Biochemist: A tryptophan sits in a loop near the start of our target, a helix-turn-helix transcriptional regulator from Escherichia. The binder facing it is an antibody Fv, numbered sequentially along each chain.

Target: MMQPDWHPADIIAGLRKKGTSLAEVSRRAGLASSTLANALTRTWPRGEKLIADALETAPEIIWPSR

Starting design: VH: QVQLQESGPGLVKPSQTLSLTCSFSGFFLFFGFEAIGWIRQPSGKGLEWLAHIDASDKKSYNPSLKSRLTISKDTSKNQVSLKITSVTAADTAVYFCAHGSSRAGFLLYWGQGTLVTVSS VL: DIQMTQSTSSLSASVGDRVTITCRASQSGSNRFNWYQQKPGKAVKLLIYYASKLLSGVPSRFSGSGSGTDYTLTISSLQQEDFATYFCQQYYSSVYTFGQGTKLEIK

Predicted starting complex, target first:
Amino acid sequence: MMQPDWHPADIIAGLRKKGTSLAEVSRRAGLASSTLANALTRTWPRGEKLIADALETAPEIIWPSR
Amino acid sequence: QVQLQESGPGLVKPSQTLSLTCSFSGFFLFFGFEAIGWIRQPSGKGLEWLAHIDASDKKSYNPSLKSRLTISKDTSKNQVSLKITSVTAADTAVYFCAHGSSRAGFLLYWGQGTLVTVSS
Amino acid sequence: DIQMTQSTSSLSASVGDRVTITCRASQSGSNRFNWYQQKPGKAVKLLIYYASKLLSGVPSRFSGSGSGTDYTLTISSLQQEDFATYFCQQYYSSVYTFGQGTKLEIK
């Protein structure tokens, strides 16, 4: 079975295609620039929603396994 | 937020080709494993999946209908299209498009559907 | 090919009841087993994915369970807005297969 979650590199590339970055989304949410990167490696509902909103999709599309 | 709108001919004669278009807004993204699929529902009956297409242009079709189906996309217009050849009365249904994941196998955002009637 | 059978096509219940809707797959697949709600005039709504994962924004009275070939959707305390048709769906080998639906009616 192929893994259903997006690779972190694809998430980062997706944000760049939207004209932003993980650090920028983190800062706009009032977090330190590096903080949102934690959502790439572990389940964190708030961070996941911030990333998904910036990508204009739902967290369940990006991380179905979580 | 993702929104999807189906458009189609309303009425099609038997043996003709049915062409459907799904227009989507609130995102421009066939990225990662995002996909758009087509599902139909005859009056008073269940849902039947027809096809989907993902960001890599990978296509999948209902095996029982595959010879009659063609799915394609035009990302510059935010559109996905479905053609069904050689239609009969059995193809009369409400046709939905839906957005989901080609790897996770669910359909998250659905359009309202468009009725297509096949009649002489 | 996979077939999905919802043995009950119509089910009547009262507000406050615990309701269980069942679905059987003709063969065991992955846990790619999902539940949808359809109301007249509304977009179809995903409720449960991966057999038991509740989609964000779906009320907690909905739950899913099952494995192998037998799956259930449960509404722990039925509400007036839960009147709808419910479909199961399995994803296997890049093919989506839906059950025929169970219409839930309020007594």

Structural biologist: That tryptophan is W6, and VH F31 and VH E34 lie against it. CDR-H3 reaches target M2 to P4 and E60, I61 and P64, while VL also meets target E60 and P64. Binder residues carry VH or VL; bare residue numbers are the target's. All structures and binding effects here are computed estimates awaiting experimental confirmation.

Biochemist: The first step is VH F31L with VH S101N. What happens?

Structural biologist: VH F31, in CDR-H1, covers W6, D10, A13, G14 and K17; VH S101, in CDR-H3, only grazes I61. The pair ranks higher and becomes the running best. Leucine keeps just W6, but asparagine hydrogen-bonds to the P4 and I61 backbones and meets P64. Bridging those separate stretches may explain the gain, though neither edit is isolated.

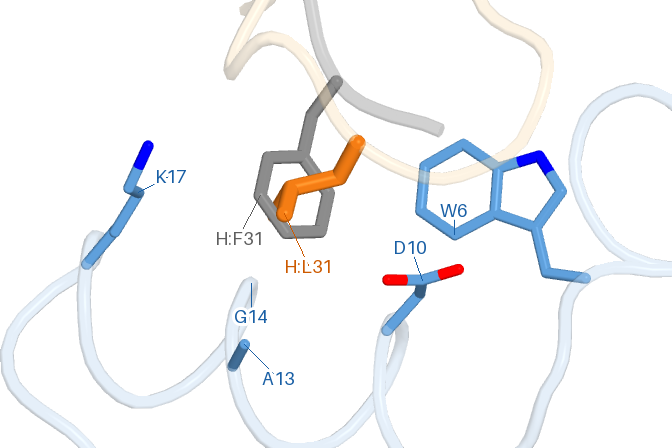
VH F31L, with the old side chain gray, the new one orange, and target W6, D10, A13, G14 and K17 blue. In every panel, a dashed line is a polar contact in that particular model; only those that persist from model to model count as bonds in the text.

Biochemist: What about VH H99R with VH N101G?

Structural biologist: VH H99 rests on I61, and VH N101 forms that bridge. This variant is far less likely to bind, by the model. The pose shifts, and arginine bonds to the E56 backbone. Glycine has no side chain to bridge with, which probably contributes.

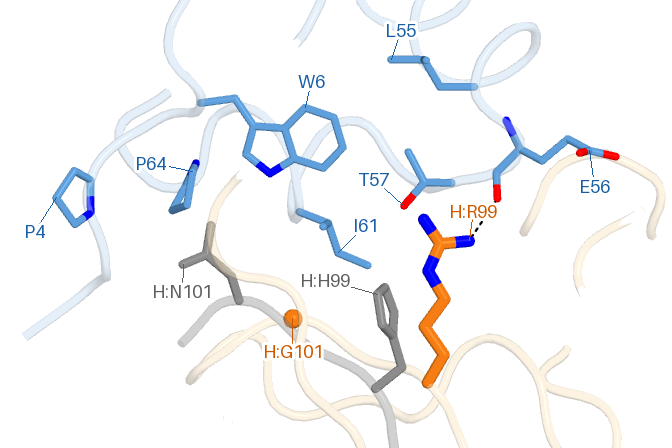
VH N101G and VH H99R near target P4, E56, I61 and P64.

Biochemist: And VH N101S with VL S94N?

Structural biologist: VH N101 links P4 and I61; VL S94, in CDR-L3, has no stable target contact. The result ranks lower. VL N94 makes none either, while serine loses the bridge, suggesting that asparagine's longer reach matters.

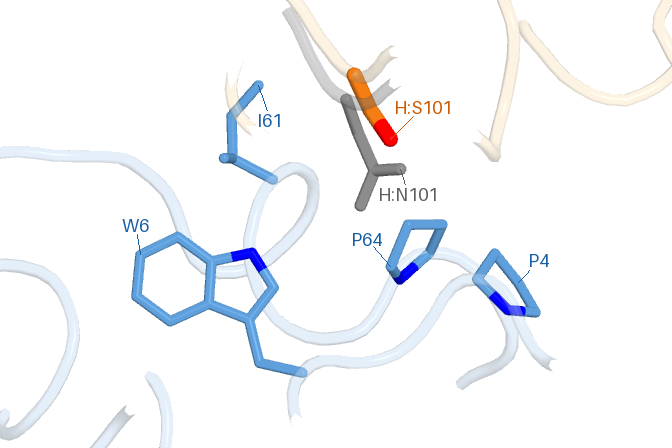
VH N101S among target P4, W6, I61 and P64.

Biochemist: How do VL R32L and VL S56R fare?

Structural biologist: VL R32 brushes M2, and VL S56, in CDR-L2, hydrogen-bonds to E60. The ranking is about level, so the running best stays. Leucine has no lasting contact, while the new arginine forms salt bridges with E48 and E60. Such pairs may only repay the cost of shedding water.

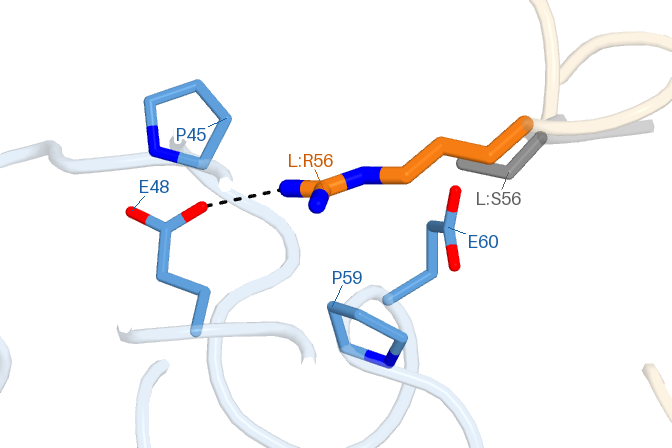
VL S56R beside target P45, E48, P59 and E60.

Biochemist: Within CDR-H3, what of VH R103M and VH Y109K?

Structural biologist: VH R103 lies along M2 and P4 and bonds to the Q3 backbone; VH Y109 bonds to the A58 backbone. These edits are expected to hurt badly. Methionine keeps the packing, but the pose moves and both hydrogen bonds vanish, so they may help position the loop.

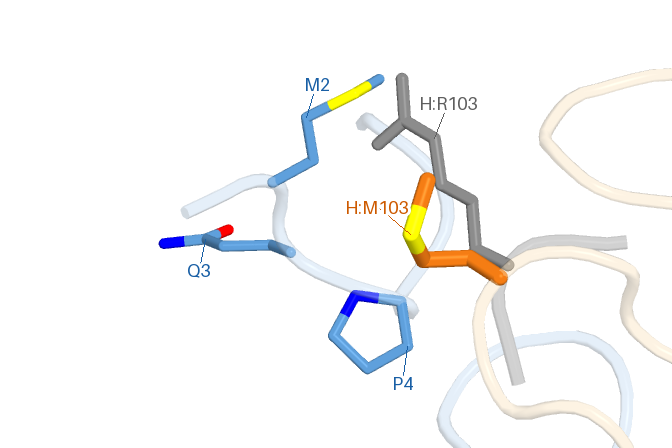
VH R103M with target M2, Q3 and P4.

Biochemist: Suppose we take VH E34L and VL R32Y?

Structural biologist: VH E34 sits against W6, and VL R32 skims M2. The variant underperforms heavily in silico. Leucine touches W6 and I61, tyrosine still skims M2, and VH H99 loses I61. Those contacts don't readily explain so large a drop.

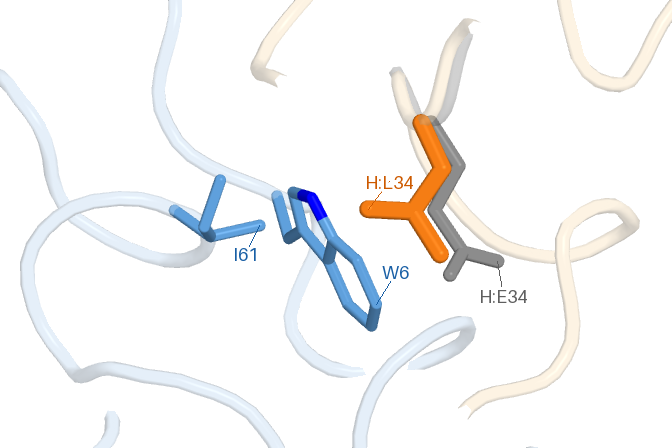
VH E34L beside target W6 and I61.

Biochemist: Next come VH G26K, VH L29S and VH L108S.

Structural biologist: VH G26 grazes target K18, L55 and E56, VH L29 has no regular partner, and VH L108 leans on I61. The trio ranks far lower. All the replacements make only glancing contact, and VH Y109 loses its A58 bond. Removing hydrophobic cover from I61 is a plausible cause.

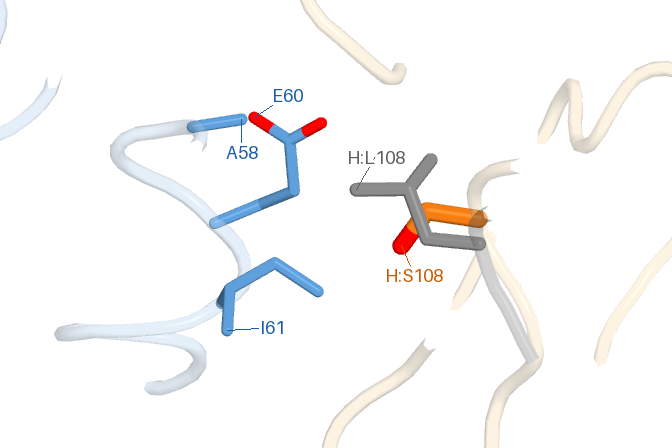
VH L108S near target A58, E60 and I61.

Biochemist: What about VH L31P, VL S94N and VL V95T?

Structural biologist: VH L31 touches W6, and neither VL residue consistently reaches the target. Together these edits are expected to help, and all join the running best. Proline meets W6 and D10, neighbouring VH F30 gains D10, G14 and K17, and the VL positions remain unengaged. Proline's restricted backbone may settle CDR-H1 against the helix.

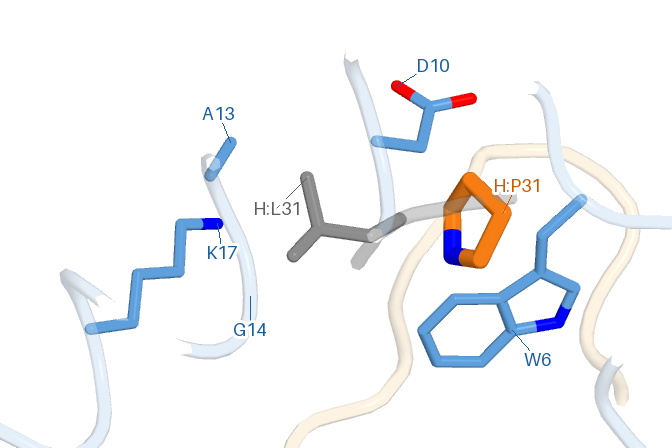
VH L31P with target W6, D10, A13, G14 and K17.

Biochemist: And VH L108F with VH Y109L?

Structural biologist: VH L108 covers I61, and VH Y109 bonds to the A58 backbone. By the model, binding becomes much less likely, and no reliable pose emerges. Phenylalanine might crowd the site, and leucine lacks tyrosine's hydroxyl.

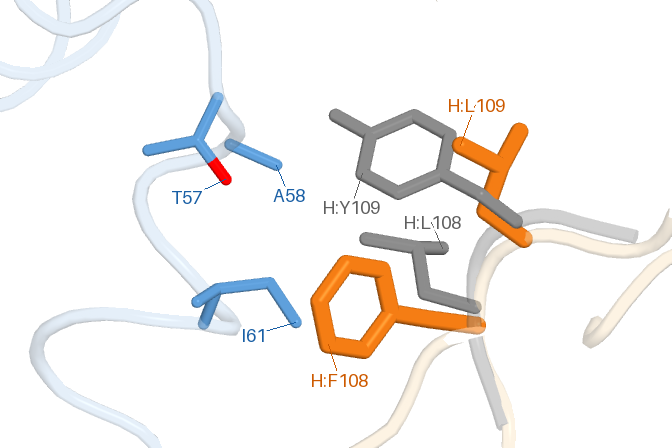
VH L108F and VH Y109L overlaid on the earlier design's pose, near target T57, A58 and I61.

Biochemist: What does VH P31L with VH R103K do?

Structural biologist: VH P31 contacts W6 and D10, while VH R103 spans M2 to P4. This step underperforms in silico. Leucine keeps only W6, VH F30 loses D10 and G14, and lysine keeps only P4. Either edit could be responsible, but positive charge alone apparently cannot reproduce arginine's contacts.

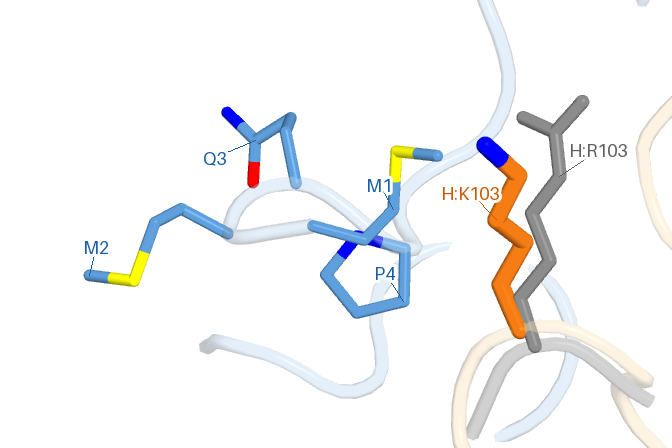
VH R103K alongside target M1, M2, Q3 and P4.

Biochemist: How about VH F28V and VL Y49F?

Structural biologist: VH F28 lies across K17 and K18. VL Y49, a framework residue, meets E60 and P64 and bonds to the P64 backbone. The pair ranks much lower. Valine falls short of the lysines, and phenylalanine keeps the packing without the bond. Both losses could matter.

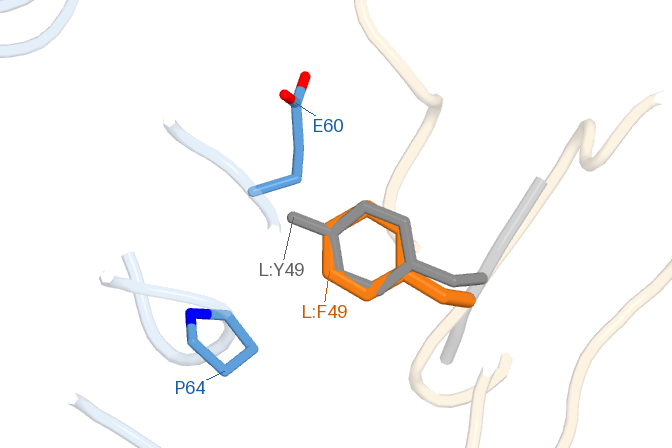
VL Y49F beside target E60 and P64.

Biochemist: Now VH E34I, VH R103L and VL R32L?

Structural biologist: VH E34 touches and hydrogen-bonds to W6, VH R103 holds M2 to P4, and VL R32 brushes M1. The combination is expected to hurt greatly. Its placement is too uncertain for reading contacts, though losing the polar groups that bond to W6 and Q3 may contribute.

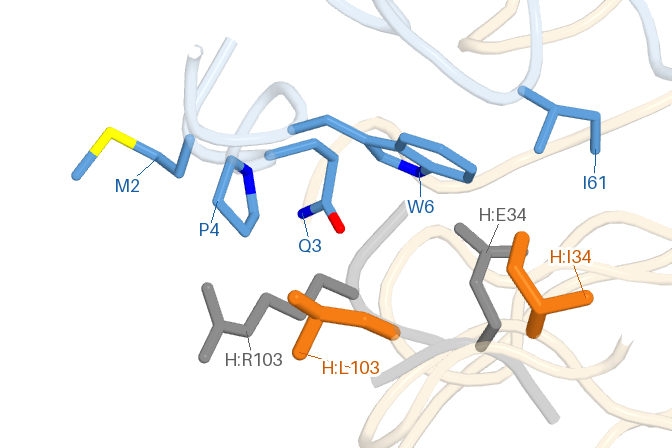
VH R103L and VH E34I with target M2, Q3, P4, W6 and I61.

Biochemist: In CDR-H1, what of VH G26A, VH F28R and VH F33H?

Structural biologist: The VH G26 backbone bonds to K18, VH F28 covers K17 and K18, and VH F33 rests on P4 and W6. This design ranks lower. Histidine keeps that packing and adds bonds to the Q3 and D5 backbones, but alanine and arginine scarcely reach the target. Arginine may be unwelcome beside lysines, and the loosened helix contacts may outweigh the new bonds.

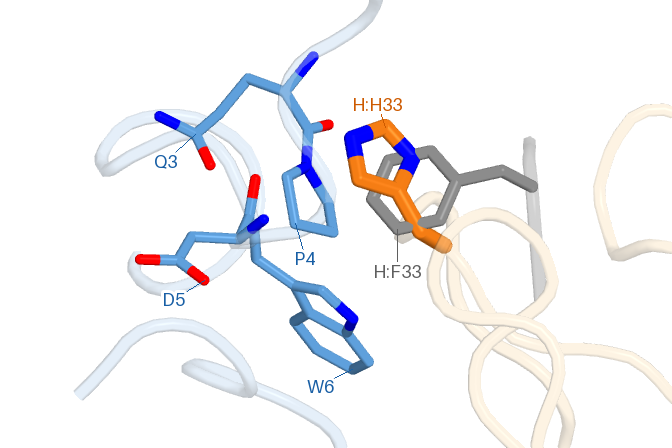
VH F33H near target Q3, P4, D5 and W6.

Biochemist: And VH F33D with VH N101S?

Structural biologist: VH F33 covers P4 and W6, and VH N101 bridges P4 and I61. In silico the variant underperforms severely, with no trustworthy pose. Presumably it gives up both nonpolar cover and hydrogen bonding around P4.

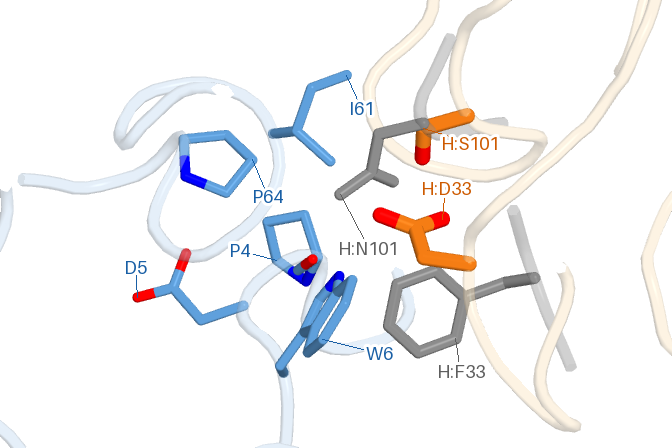
VH F33D and VH N101S overlaid on the earlier design's pose, near target P4, W6 and I61.

Biochemist: What happens with VH G26E and VH F106W?

Structural biologist: VH G26 bonds to K18 through its backbone; VH F106, in CDR-H3, sits against E60 and P64. The pair ranks far lower and cannot be placed with confidence. The loop may need glycine's flexibility, or tryptophan may be too bulky.

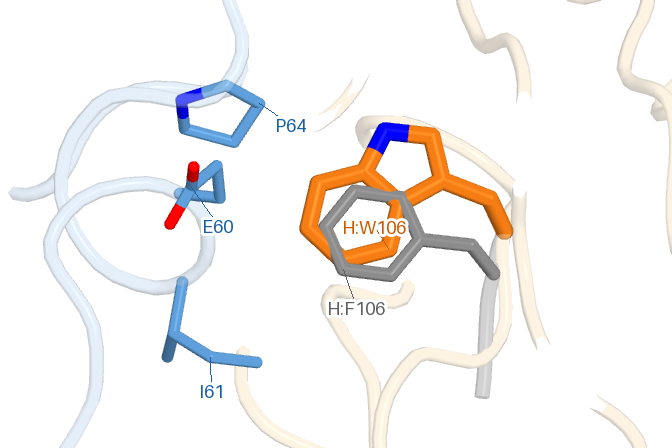
VH F106W with target E60, I61 and P64.

Biochemist: Then VH F28S with VH F33G?

Structural biologist: The VH F28 ring covers K17 and K18, and the VH F33 ring covers P4 and W6. Replacing both is expected to hurt a great deal. Serine has no steady partner and glycine merely grazes W6, so lost packing surface is the likely cost.

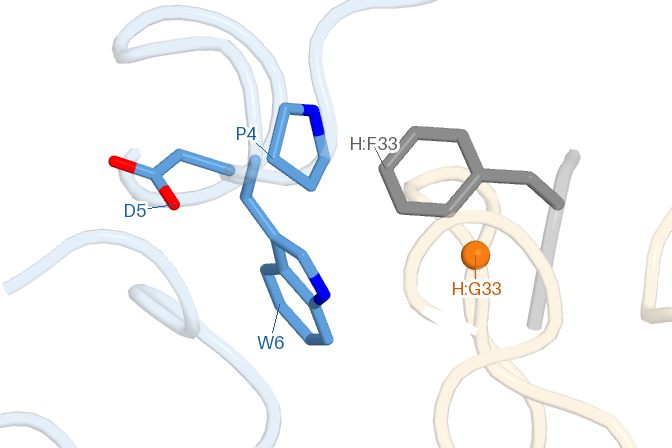
VH F33G beside target P4, D5 and W6.

Biochemist: How do VH E34M and VH A55L compare?

Structural biologist: VH E34 touches and bonds to W6; VH A55, in CDR-H2, has no stable contact. This variant is more likely to bind, by the model, and becomes the running best. Methionine gives up the bond but spans W6 and I61, while VH L55 stays unengaged. VH E34L reaches the same residues in a much poorer design, so methionine's flexible, unbranched shape may fit better, though the companion edits could also explain the difference.

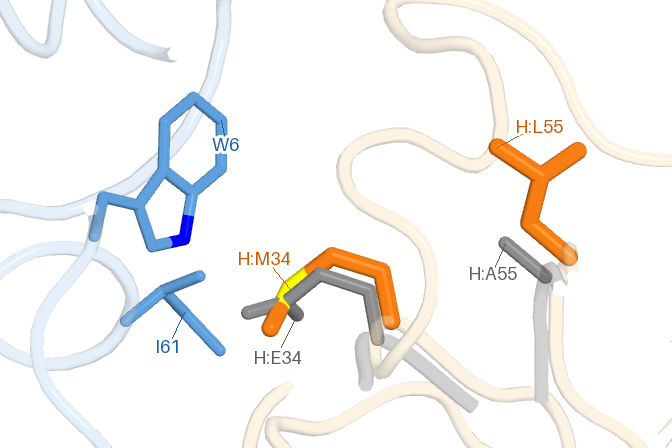
VH E34M and VH A55L, with target W6 and I61.

Biochemist: And VH F33N with VH M34D?

Structural biologist: VH F33 lies on P4 and W6, and VH M34 on W6 and I61. The result ranks much lower. Asparagine trades packing for bonds to the Q3 and P4 backbones, and aspartate loses I61. Small polar groups probably suit this hydrophobic patch poorly.

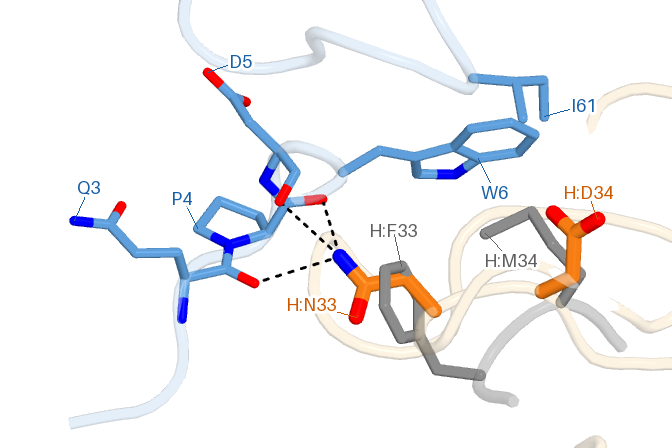
VH F33N and VH M34D near target Q3, P4, W6 and I61.

Biochemist: Which design comes out best overall?

Structural biologist: The one carrying VH F31P, VH E34M, VH A55L, VH S101N, VL S94N and VL V95T. It ranks far higher than the start, and its interface is confidently predicted.

Final design: VH: QVQLQESGPGLVKPSQTLSLTCSFSGFFLFPGFMAIGWIRQPSGKGLEWLAHIDLSDKKSYNPSLKSRLTISKDTSKNQVSLKITSVTAADTAVYFCAHGNSRAGFLLYWGQGTLVTVSS VL: DIQMTQSTSSLSASVGDRVTITCRASQSGSNRFNWYQQKPGKAVKLLIYYASKLLSGVPSRFSGSGSGTDYTLTISSLQQEDFATYFCQQYYSNTYTFGQGTKLEIK

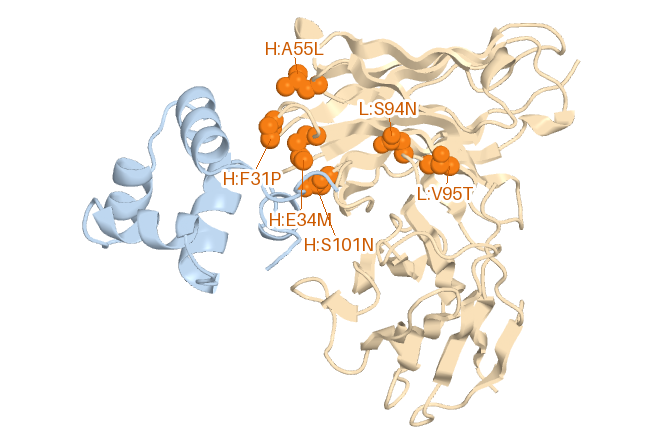
The final complex, with the target pale blue, the binder pale orange, and side chains that differ from the start as orange spheres.

Biochemist: So what does this target want from a binder?

Structural biologist: The predictions favor nonpolar cover over target P4, W6 and I61, supplied by aromatic VH F33, flexible VH M34 and aliphatic VH L108. Along the target helix from D10 to K18, they favor the rings of VH F28 and VH F30, with VH G26 and VH P31 perhaps shaping the loop. Around target E60 and P64, they favor aromatic VH F106, VL Y49 and VL Y50.

The favored polar groups mostly reach the target's backbone: VH N101 to P4 and I61, VH R103 to Q3, VH Y109 to A58, and VL Y49 to P64. Because the edits come in groups, each position's role is an inference. Still, the predictions argue against removing those hydrogen-bond donors, shrinking the CDR-H1 rings, enlarging VH F106 or VH L108, or trading hydrophobic packing for extra polar contacts.